Tuning an antibody against the scorpion neurotoxin LmNaTx45.2

A loop phenylalanine, ringed by aromatic side chains from both antibody chains, marks the binding site examined here. It belongs to the LCN-type CS-alpha/beta domain of neurotoxin LmNaTx45.2 from Lychas mucronatus.

Target sequence: KNGFALDHYGKPWECNLFNVFGPYCNNQCTENKARKGYCCTFTCYCFDLPDDAKILEIGDSRKNYCD

Starting antibody Fv: VH: EVQLVQSGAEVKKPGSSVKVSCKASGGTFRNSYISWVRQAPGQGLEWMGGIFPLLGVANYAQKFQGRVTITADESTSTAYMELSSLRSEDTAVYYCAREGLGPFEDAKASWGQGTLVTVSS VL: NFMLTQPHSVSESPGKTVTISCTRSSGSIGDNYVYWYQQRPGSAPTTVIYRDDERPSGVPDRFSGSIDSSSNSASLTISGLKTEDEADYYCQSFDDSLGVYVFGGGTKLTVL

Predicted complex (target, then binder):
């Protein structure tokens, strides 16, 4: 599944103006068993997370844009 | 396809200002980063700054800090770059480029056609 | 801040392979994505590689990008070289210590 993965505190990884153009989000996503990820709207979005991964439950607009 | 159309060529006197526009179509304007890059005759590409329309936040190359202002108007999907205190060495083609904040193809840079600004006395 | 150094020019024959290097002077090349732009005379740049090694649709798969941590460099490789590949090529990265983009000086590719 795809989505904004959550850490063990239930918070998504946030990117900022200084790391939006680097591999920070990809590294967070792959360290958490996703295939890849990127900084989408200043939040890390992951592709192909395990089915049991926790993700931020948000409205379709942000997920549809980033997916 | 994202299309970026820039305003026409300008001839300016030293000490004046120029404001170049960059209208985007095809793709999301709000969820992008709009850069301004210039190229003096026979020279390489030089980044000036850019803006995140979603945040309304611009950042600038140190060389241009204090002389350049970059803005965005979401209602018209248009970014602007204004360069003040023009000098002859500011004569260049000015490009806008758009990178989406989305996946894959949205993230590639799309470039405007360029705007020649000539600064002469 | 760091600089990105490219060879001033490279040349090679049609059908062969050319590699254009982009060496980062300080810090790690892997800290920030590298983009590659192609610019033909009189034209705006176009993107041939984004985010180190991703290829936009419409860019032939004979264009590839790579990162080499040991030499602190990125590379653009063009195999099966064609005469239409003759252009200037720029690498670009981001300097996160200053929050700015950095362009390489450009490489003129001649196809003989």
């Amino acid at each position: 599944k795809n989505g904004f993965a959550l850490d063990h505190y239930g918070k998504p990884w946030e990117c900022n103006l200084f790391n939006v153009f680097g591999p920070y989000c990809n590294n967070q996503c792959t360290e958490n068993k996703a295939r890849k990820g990127y900084c989408c709207t200043f939040t890390c979005y992951c592709f192909d997370l395990p089915d049991d991964a926790k993700i931020l439950e948000i409205g379709d607009s942000r997920k549809n844009y980033c997916d | 396809e994202v299309q970026l159309v820039q305003s026409g060529a300008e001839v300016k006197k030293p000490g004046s200002s120029v404001k170049v526009s960059c209208k985007a179509s095809g793709g999301t304007f709000r969820n992008s980063y709009i850069s301004w890059v210039r190229q003096a005759p026979g020279q390489g590409l030089e980044w000036m700054g850019g803006i995140f329309p979603l945040l309304g936040v611009a950042n600038y190359a140190q060389k241009f800090q204090g002389r350049v202002t970059i803005t965005a108007d979401e209602s018209t999907s248009t970014a602007y770059m204004e360069l003040s205190s023009l000098r002859s060495e500011d004569t260049a083609v000015y490009y806008c480029a758009r990178e989406g904040l989305g996946p894959f193809e949205d993230a590639k840079a799309s470039w405007g056609q360029g705007t020649l600004v000539t600064v002469s006395s | 801040n760091f600089m990105l150094t490219q060879p001033h020019s490279v040349s090679e024959s049609p059908g062969k392979t050319v590699t254009i290097s982009c060496t980062r002077s300080s810090g790690s090349i892997g800290d920030n994505y590298v983009y590659w732009y192609q610019q033909r005379p009189g034209s705006a740049p176009t993107t041939v590689i984004y985010r180190d090694d991703e290829r936009p649709s419409g860019v032939p798969d004979r264009f590839s990008g790579s990162i080499d941590s040991s030499s602190n460099s990125a590379s653009l490789t063009i195999s099966g070289l064609k005469t239409e590949d003759e252009a200037d090529y720029y690498c670009q990265s981001f300097d996160d210590s200053l929050g700015v983009y950095v362009f390489g000086g450009g490489t003129k590719l001649t196809v003989l």

Every structure and binding outcome below comes from prediction, and none has been measured. Antibody residues carry H: for the heavy chain or L: for the light, and target residues have no prefix. Numbering runs sequentially along each chain. Each round alters the parent, the best design so far, and swaps are carried forward only if they improve on it.

At the start, that phenylalanine, Phe21, lies against H:Tyr33, H:Phe52, L:Tyr33, L:Phe94 and L:Tyr101. CDR-H2 also covers Leu17, Val20 and Phe42, while CDR-H3 reaches a second patch around Tyr38, Tyr65 and Cys66.

Round 1 pairs H:P103R with L:N32E. H:Pro103 in CDR-H3 rests on Tyr38 and Cys66, and L:Asn32 in CDR-L1 grazes Phe21, Gly22 and Pro23. Given these swaps, the antibody is predicted to bind worse, though the call is uncertain. The arginine hydrogen-bonds to Tyr38 and Asp67 and the glutamate to Gly22, but the proline's packing goes, as does a backbone bond between L:Tyr33 and Phe21. The new polar contacts may not repay those losses.

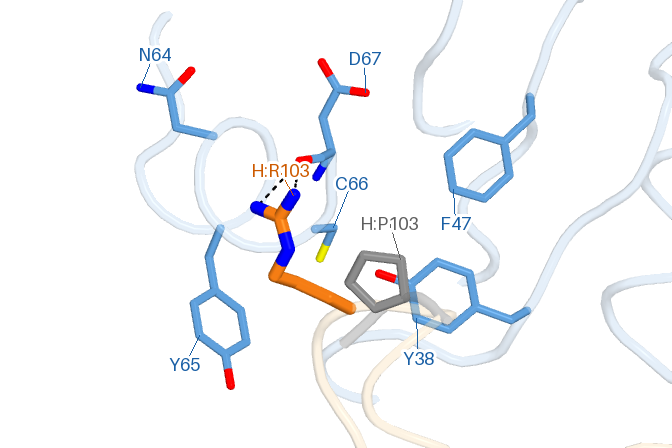
H:P103R is shown near Tyr38, Cys66 and Asp67, with the old side chain gray, the new one orange and target residues blue. Dashes in these pictures mark polar contacts in a single prediction; the discussion ignores those that don't recur across predictions.

Round 2 combines H:F104Q and L:D31V. H:Phe104 in CDR-H3 leans on Phe47, while L:Asp31 in CDR-L1 only brushes Gly22 and Pro23. In the model, this variant binds about as strongly as the parent. The glutamine finds no lasting partner and the valine stays peripheral, which suggests that the Phe47 contact is dispensable.

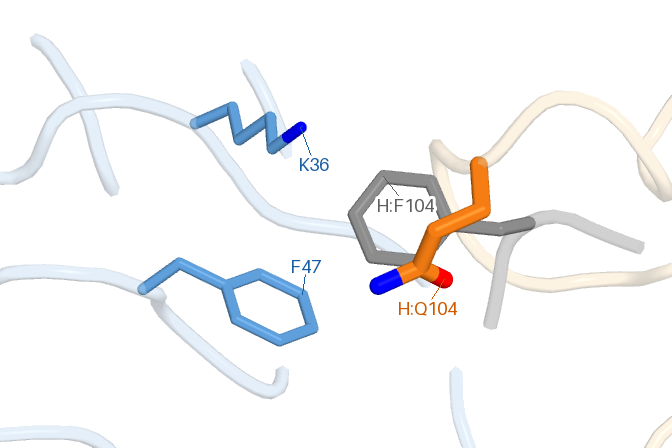
H:F104Q is shown beside Lys36 and Phe47.

Round 3 tries H:P103F with L:F94W. The proline sits against Tyr38 and Cys66, and L:Phe94 in CDR-L3 against Phe18 and Phe21. The pair is neutral for predicted binding. H:Phe103 adds backbone hydrogen bonds and reaches Phe47, which H:Phe104 gives up. The tryptophan keeps Phe21 and trades packing on Phe18 for a bond to its backbone. The larger rings seem mainly to redistribute contacts.

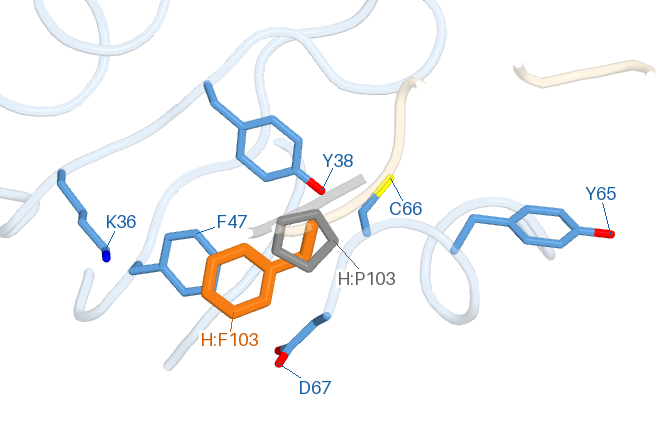
H:P103F is shown among Tyr38, Phe47, Tyr65 and Cys66.

Round 4 makes H:Y33F in CDR-H1, where the tyrosine presses on Phe21. In the modelled complex this swap enhances affinity, and the variant becomes the parent. The ring still meets Phe21, and nearby H:Asn31 gains contact with Thr41. Only a hydroxyl has been removed, so a plausible reason is that this hydrophobic spot suits a ring with no polar group to strip of water.

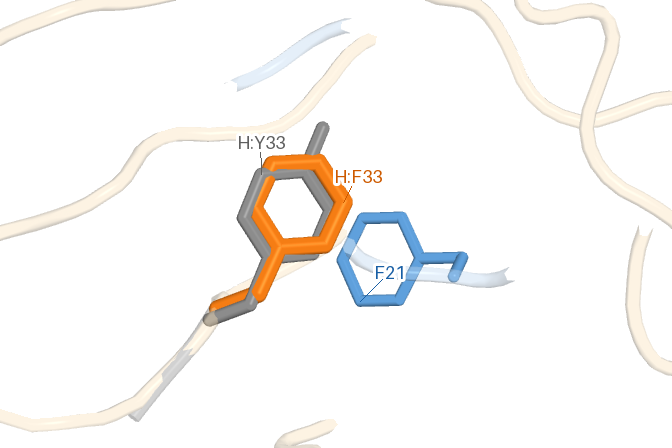
H:Y33F is shown next to Phe21.

Round 5 tests L:D96S in CDR-L3, where the aspartate lies against Phe18. With this swap, the antibody is expected to bind no differently. Serine keeps the same contact, so the negative charge appears to contribute little.

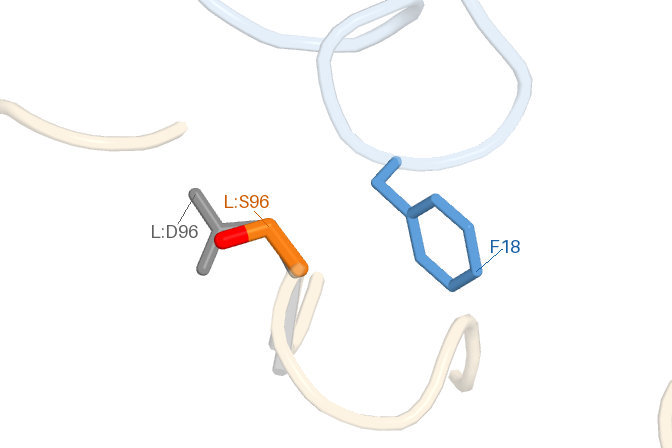
L:D96S is shown next to Phe18.

Round 6 introduces L:Y33I in CDR-L1. The tyrosine covers Phe21 and Gly22, and its backbone hydrogen-bonds to that of Phe21. This variant is predicted to bind far more weakly than the parent. No reliable bound arrangement emerges, so the isoleucine's contacts cannot be read. A side chain that branches close to the backbone may be a poor substitute for a broad, flat ring.

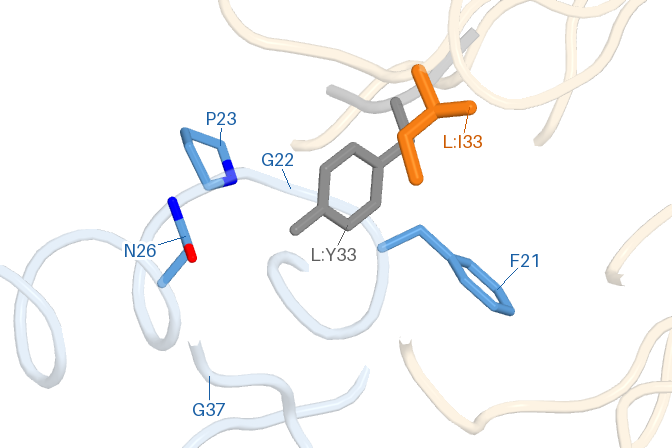
L:Y33I is shown with Phe21, Gly22 and Pro23.

Round 7 makes H:N31M in CDR-H1. The asparagine touches Thr41 and Tyr65 and has a backbone hydrogen bond with the latter. The swap hurts predicted binding. Methionine retains all of these interactions, so the contacts do not explain the loss.

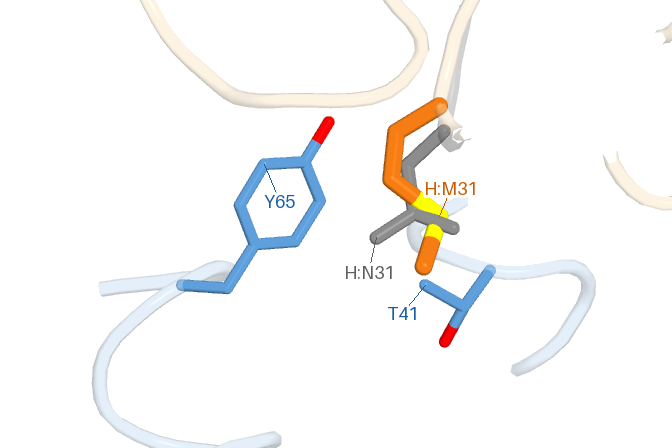
H:N31M is shown with Thr41 and Tyr65.

Round 8 tries H:F104E, replacing a ring that in this parent lies on Lys36 and Phe47. The swap reduces the computed affinity of the complex. Glutamate holds no stable contact, even with the lysine nearby. Since glutamine also lost Phe47 in round 2 without a net penalty, the charge is a likelier culprit than the missing ring, although that round included another swap.

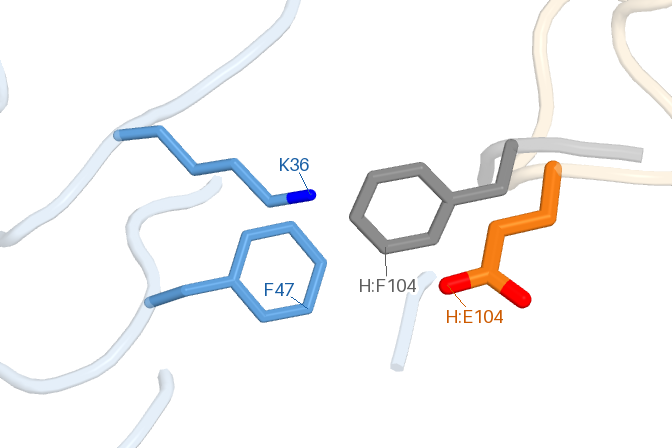
H:F104E is shown beside Lys36 and Phe47.

Round 9 joins H:E99R to L:Y33D. H:Glu99 in CDR-H3 touches Phe21, and L:Tyr33 covers Phe21 and Gly22 while making its backbone bond. Given both swaps, the antibody is expected to bind much as before. The arginine stays on Phe21, the aspartate scarcely reaches it, and L:Asn32 gains a hydrogen bond to the Gly22 backbone. That bond or the arginine may offset the lost ring, but the effects cannot be separated.

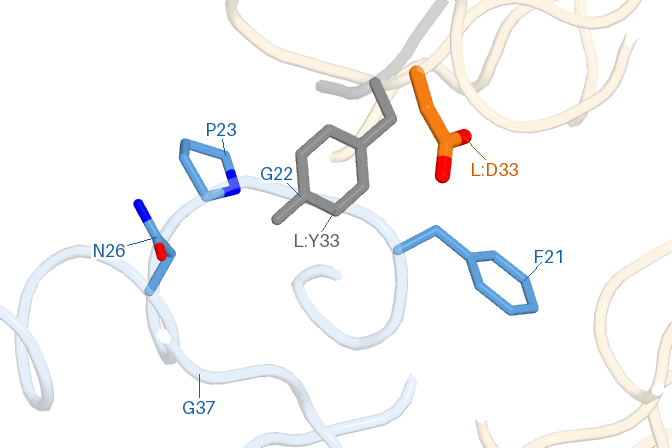
L:Y33D is shown with Phe21, Gly22 and Pro23.

Round 10 tests L:G99L in CDR-L3, where the glycine has no consistent contact with the target. This variant is predicted to bind more strongly than the parent and takes its place. The leucine settles against Leu17 and Phe18. It probably helps by burying hydrophobic surface that glycine could not reach, without displacing other contacts.

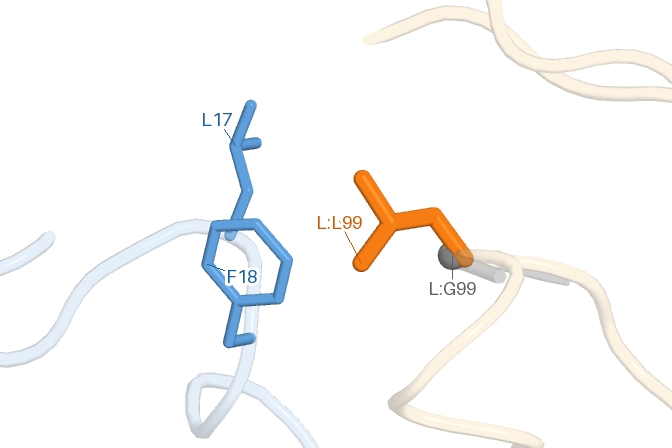
L:G99L is shown with Leu17 and Phe18.

Round 11 applies H:P103F alone, replacing the proline on Tyr38 and Cys66. The swap is neutral for modelled binding. The new ring lies on Tyr65, and its neighbors H:Gly102 and H:Phe104 engage Tyr38. Meanwhile H:Asn31 and H:Phe52 lose some packing, so gains and losses may cancel.

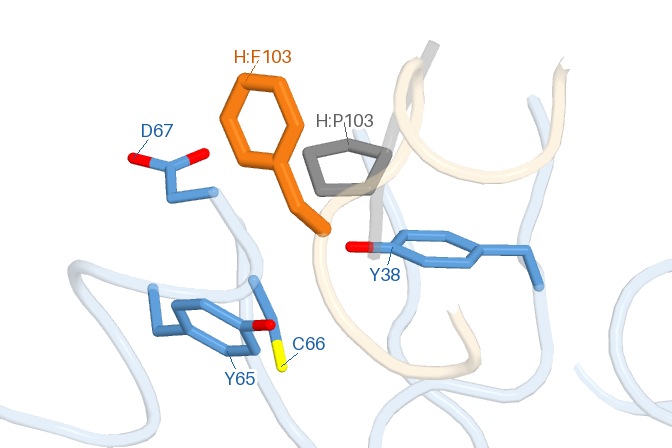
H:P103F is shown near Tyr38, Tyr65 and Cys66.

Round 12 makes L:Y33V. Here the tyrosine spans Phe21, Gly22 and Pro23, along with its backbone bond to Phe21. In the complex, this swap sharply reduces predicted affinity. Valine preserves the backbone bond but loses the packing. Together with the isoleucine result, this suggests that hydrophobic character alone cannot replace the ring's shape and reach.

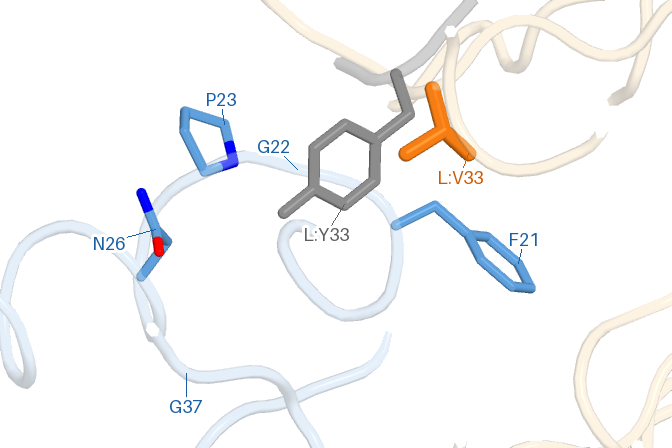
L:Y33V is shown with Phe21, Gly22 and Pro23.

Round 13 combines H:E99Q and H:F104P in CDR-H3. The glutamate touches Phe21 and the phenylalanine touches Phe47. With this pair, the antibody is predicted to bind better, and both swaps pass into the parent. The glutamine only skims Phe21. H:Pro104 takes over Tyr38 from H:Pro103, which gains Tyr65, while H:Gly102 loses its bond to Tyr65. Adjacent prolines may stiffen the loop in a useful shape, and removing a charge beside Phe21 may also help, but neither swap can be credited alone.

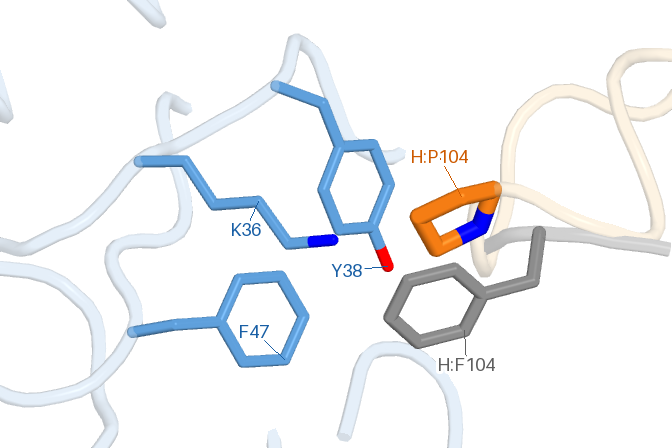
H:F104P is shown with Lys36, Tyr38 and Phe47.

Round 14 pairs L:D96S with L:Y101F in CDR-L3, where the old residues rest on Phe18 and Phe21 respectively. In the model, this variant binds slightly more weakly than the parent. Both new side chains keep those partners, but H:Phe52 and H:Leu54 slip off Phe42 amid other heavy-chain shifts. The small cost may therefore arise away from the swaps themselves.

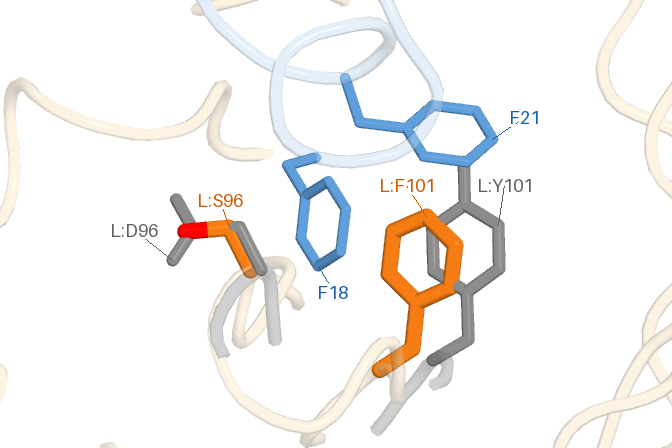
L:D96S and L:Y101F are shown with Phe18 and Phe21.

Round 15 isolates L:Y101F, taking the hydroxyl from a ring that meets Phe21. The swap is neutral for predicted binding. Phenylalanine holds the contact, so the ring seems to be what counts. The same chemical change helps at H:33, a reminder that positions around one target residue can have different preferences.

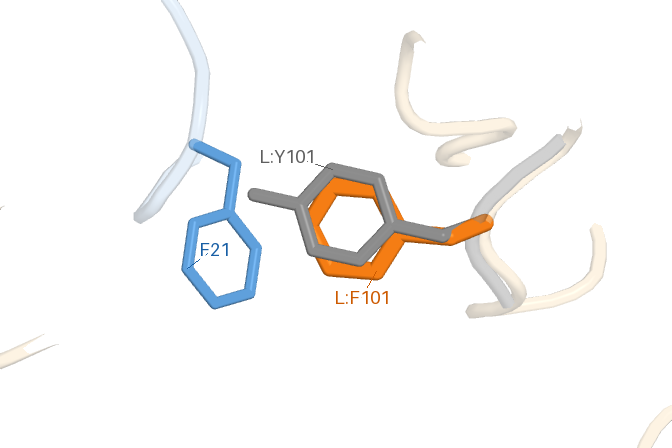
L:Y101F is shown next to Phe21.

Round 16 isolates L:D96S on the current parent, whose aspartate still lies against Phe18. The computed affinity of the complex is about unchanged. Serine again keeps the contact. Each half of round 14 is thus tolerated separately, and their slight joint penalty may reflect small costs adding up.

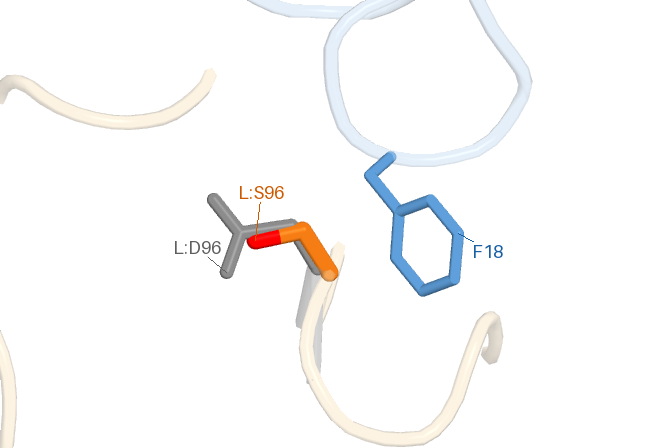
L:D96S is shown beside Phe18.

Round 17 tries L:N32D. The asparagine makes only glancing contact with Phe18, Phe21, Gly22 and Pro23. Given this swap, the antibody is expected to bind far worse. The aspartate also stays at the fringe, yet H:Leu101 in CDR-H3 loses its backbone bond to Thr41 and its packing on Thr41 and Phe42. Asparagine and aspartate are nearly the same shape, which points to a poorly tolerated charge beside this nonpolar loop. The probable loss in round 1, which included glutamate here, fits that reading.

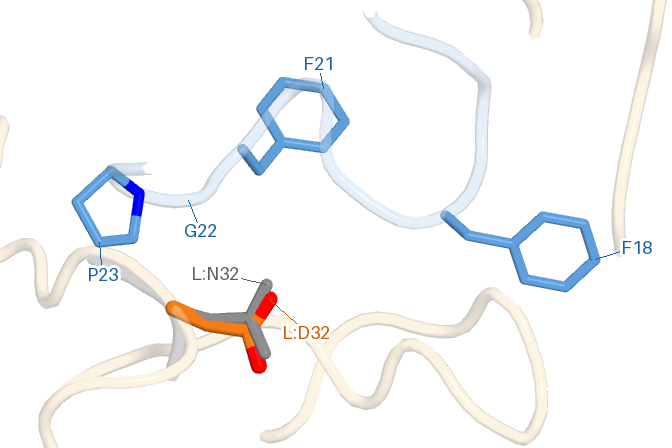
L:N32D is shown with Phe18, Phe21, Gly22 and Pro23.

Round 18 combines L:Y33D and L:Y101F. Both tyrosines touch Phe21, and L:Tyr33 extends over Gly22 and Pro23. This variant is predicted to bind more weakly than the parent. L:Phe101 stays on Phe21, and the aspartate keeps the backbone bond and some packing but misses Pro23. Because L:Y101F alone is neutral, the swap at L:33 is the likelier cause.

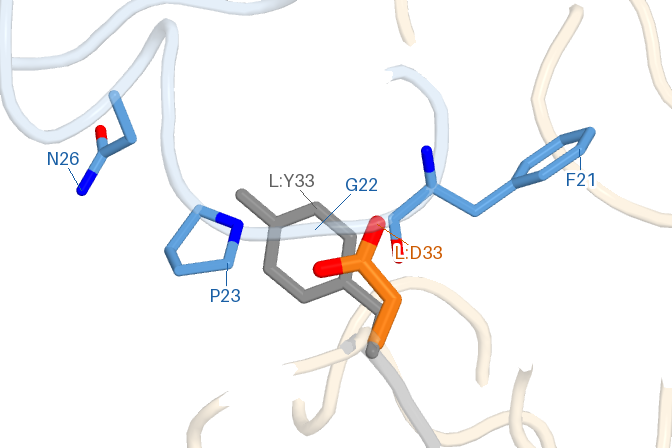
L:Y33D is shown near Phe21, Gly22, Pro23 and Asn26.

Round 19 pairs H:V57T with L:Y33D. H:Val57 in CDR-H2 just brushes Leu17, while L:Tyr33 lies along Phe21, Gly22 and Pro23. The pair badly hurts predicted binding. The threonine remains marginal, the aspartate loses the backbone bond and nearly all contact, and L:Tyr101 comes off Phe21. The hold on this loop appears to loosen. Aspartate at L:33 carries no net penalty in round 9, so its cost seems to depend on the parent and the accompanying swap.

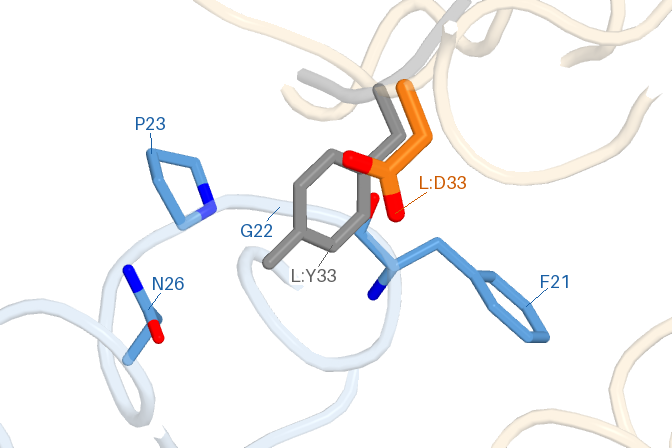
L:Y33D is shown with Phe21, Gly22, Pro23 and Asn26.

The best design overall is the one from round 13, carrying H:Y33F, H:E99Q, H:F104P and L:G99L. It is predicted to bind far better than the start, with moderate confidence in the modelled interface.

Final antibody Fv: VH: EVQLVQSGAEVKKPGSSVKVSCKASGGTFRNSFISWVRQAPGQGLEWMGGIFPLLGVANYAQKFQGRVTITADESTSTAYMELSSLRSEDTAVYYCARQGLGPPEDAKASWGQGTLVTVSS VL: NFMLTQPHSVSESPGKTVTISCTRSSGSIGDNYVYWYQQRPGSAPTTVIYRDDERPSGVPDRFSGSIDSSSNSASLTISGLKTEDEADYYCQSFDDSLLVYVFGGGTKLTVL

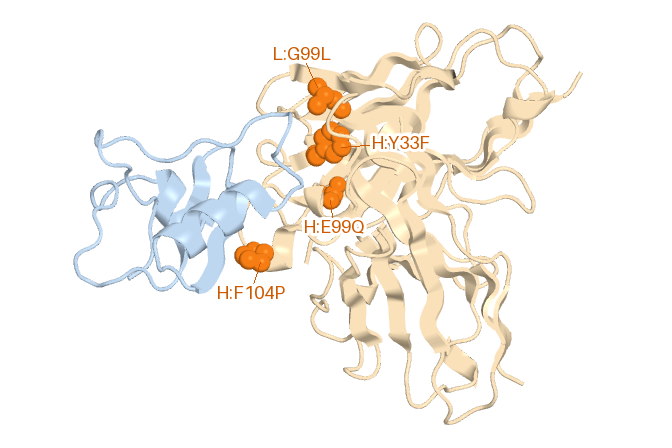
The whole final complex is shown with the target pale blue, the antibody pale orange and the side chains that differ from the start as orange spheres.

Against this target, the predictions favor an aromatic enclosure for Phe21, built from H:Phe33, H:Phe52, L:Tyr33, L:Phe94 and L:Tyr101. Phenylalanine is preferred to tyrosine at H:33, and either ring serves at L:101. Tyrosine is the best residue tried at L:33, where it pairs backbones with Phe21 and also covers Gly22 and Pro23. The neighboring hydrophobic surface suits leucines, with L:Leu99 on Leu17 and Phe18, and H:Leu54, H:Leu55 and H:Leu101 around Phe42.

At the second patch, they favor H:Pro103 and H:Pro104 against Tyr38, Tyr65 and Cys66, in combination with a neutral glutamine at H:99. H:Asn31 and a hydrogen bond from H:Asp106 complete the hold on Tyr65. They argue against methionine at H:31, glutamate at H:104, and combining serine at L:96 with phenylalanine at L:101. The strongest warnings concern CDR-L1: keep L:32 uncharged, and avoid replacing the ring at L:33 with isoleucine, valine or, in most settings, aspartate.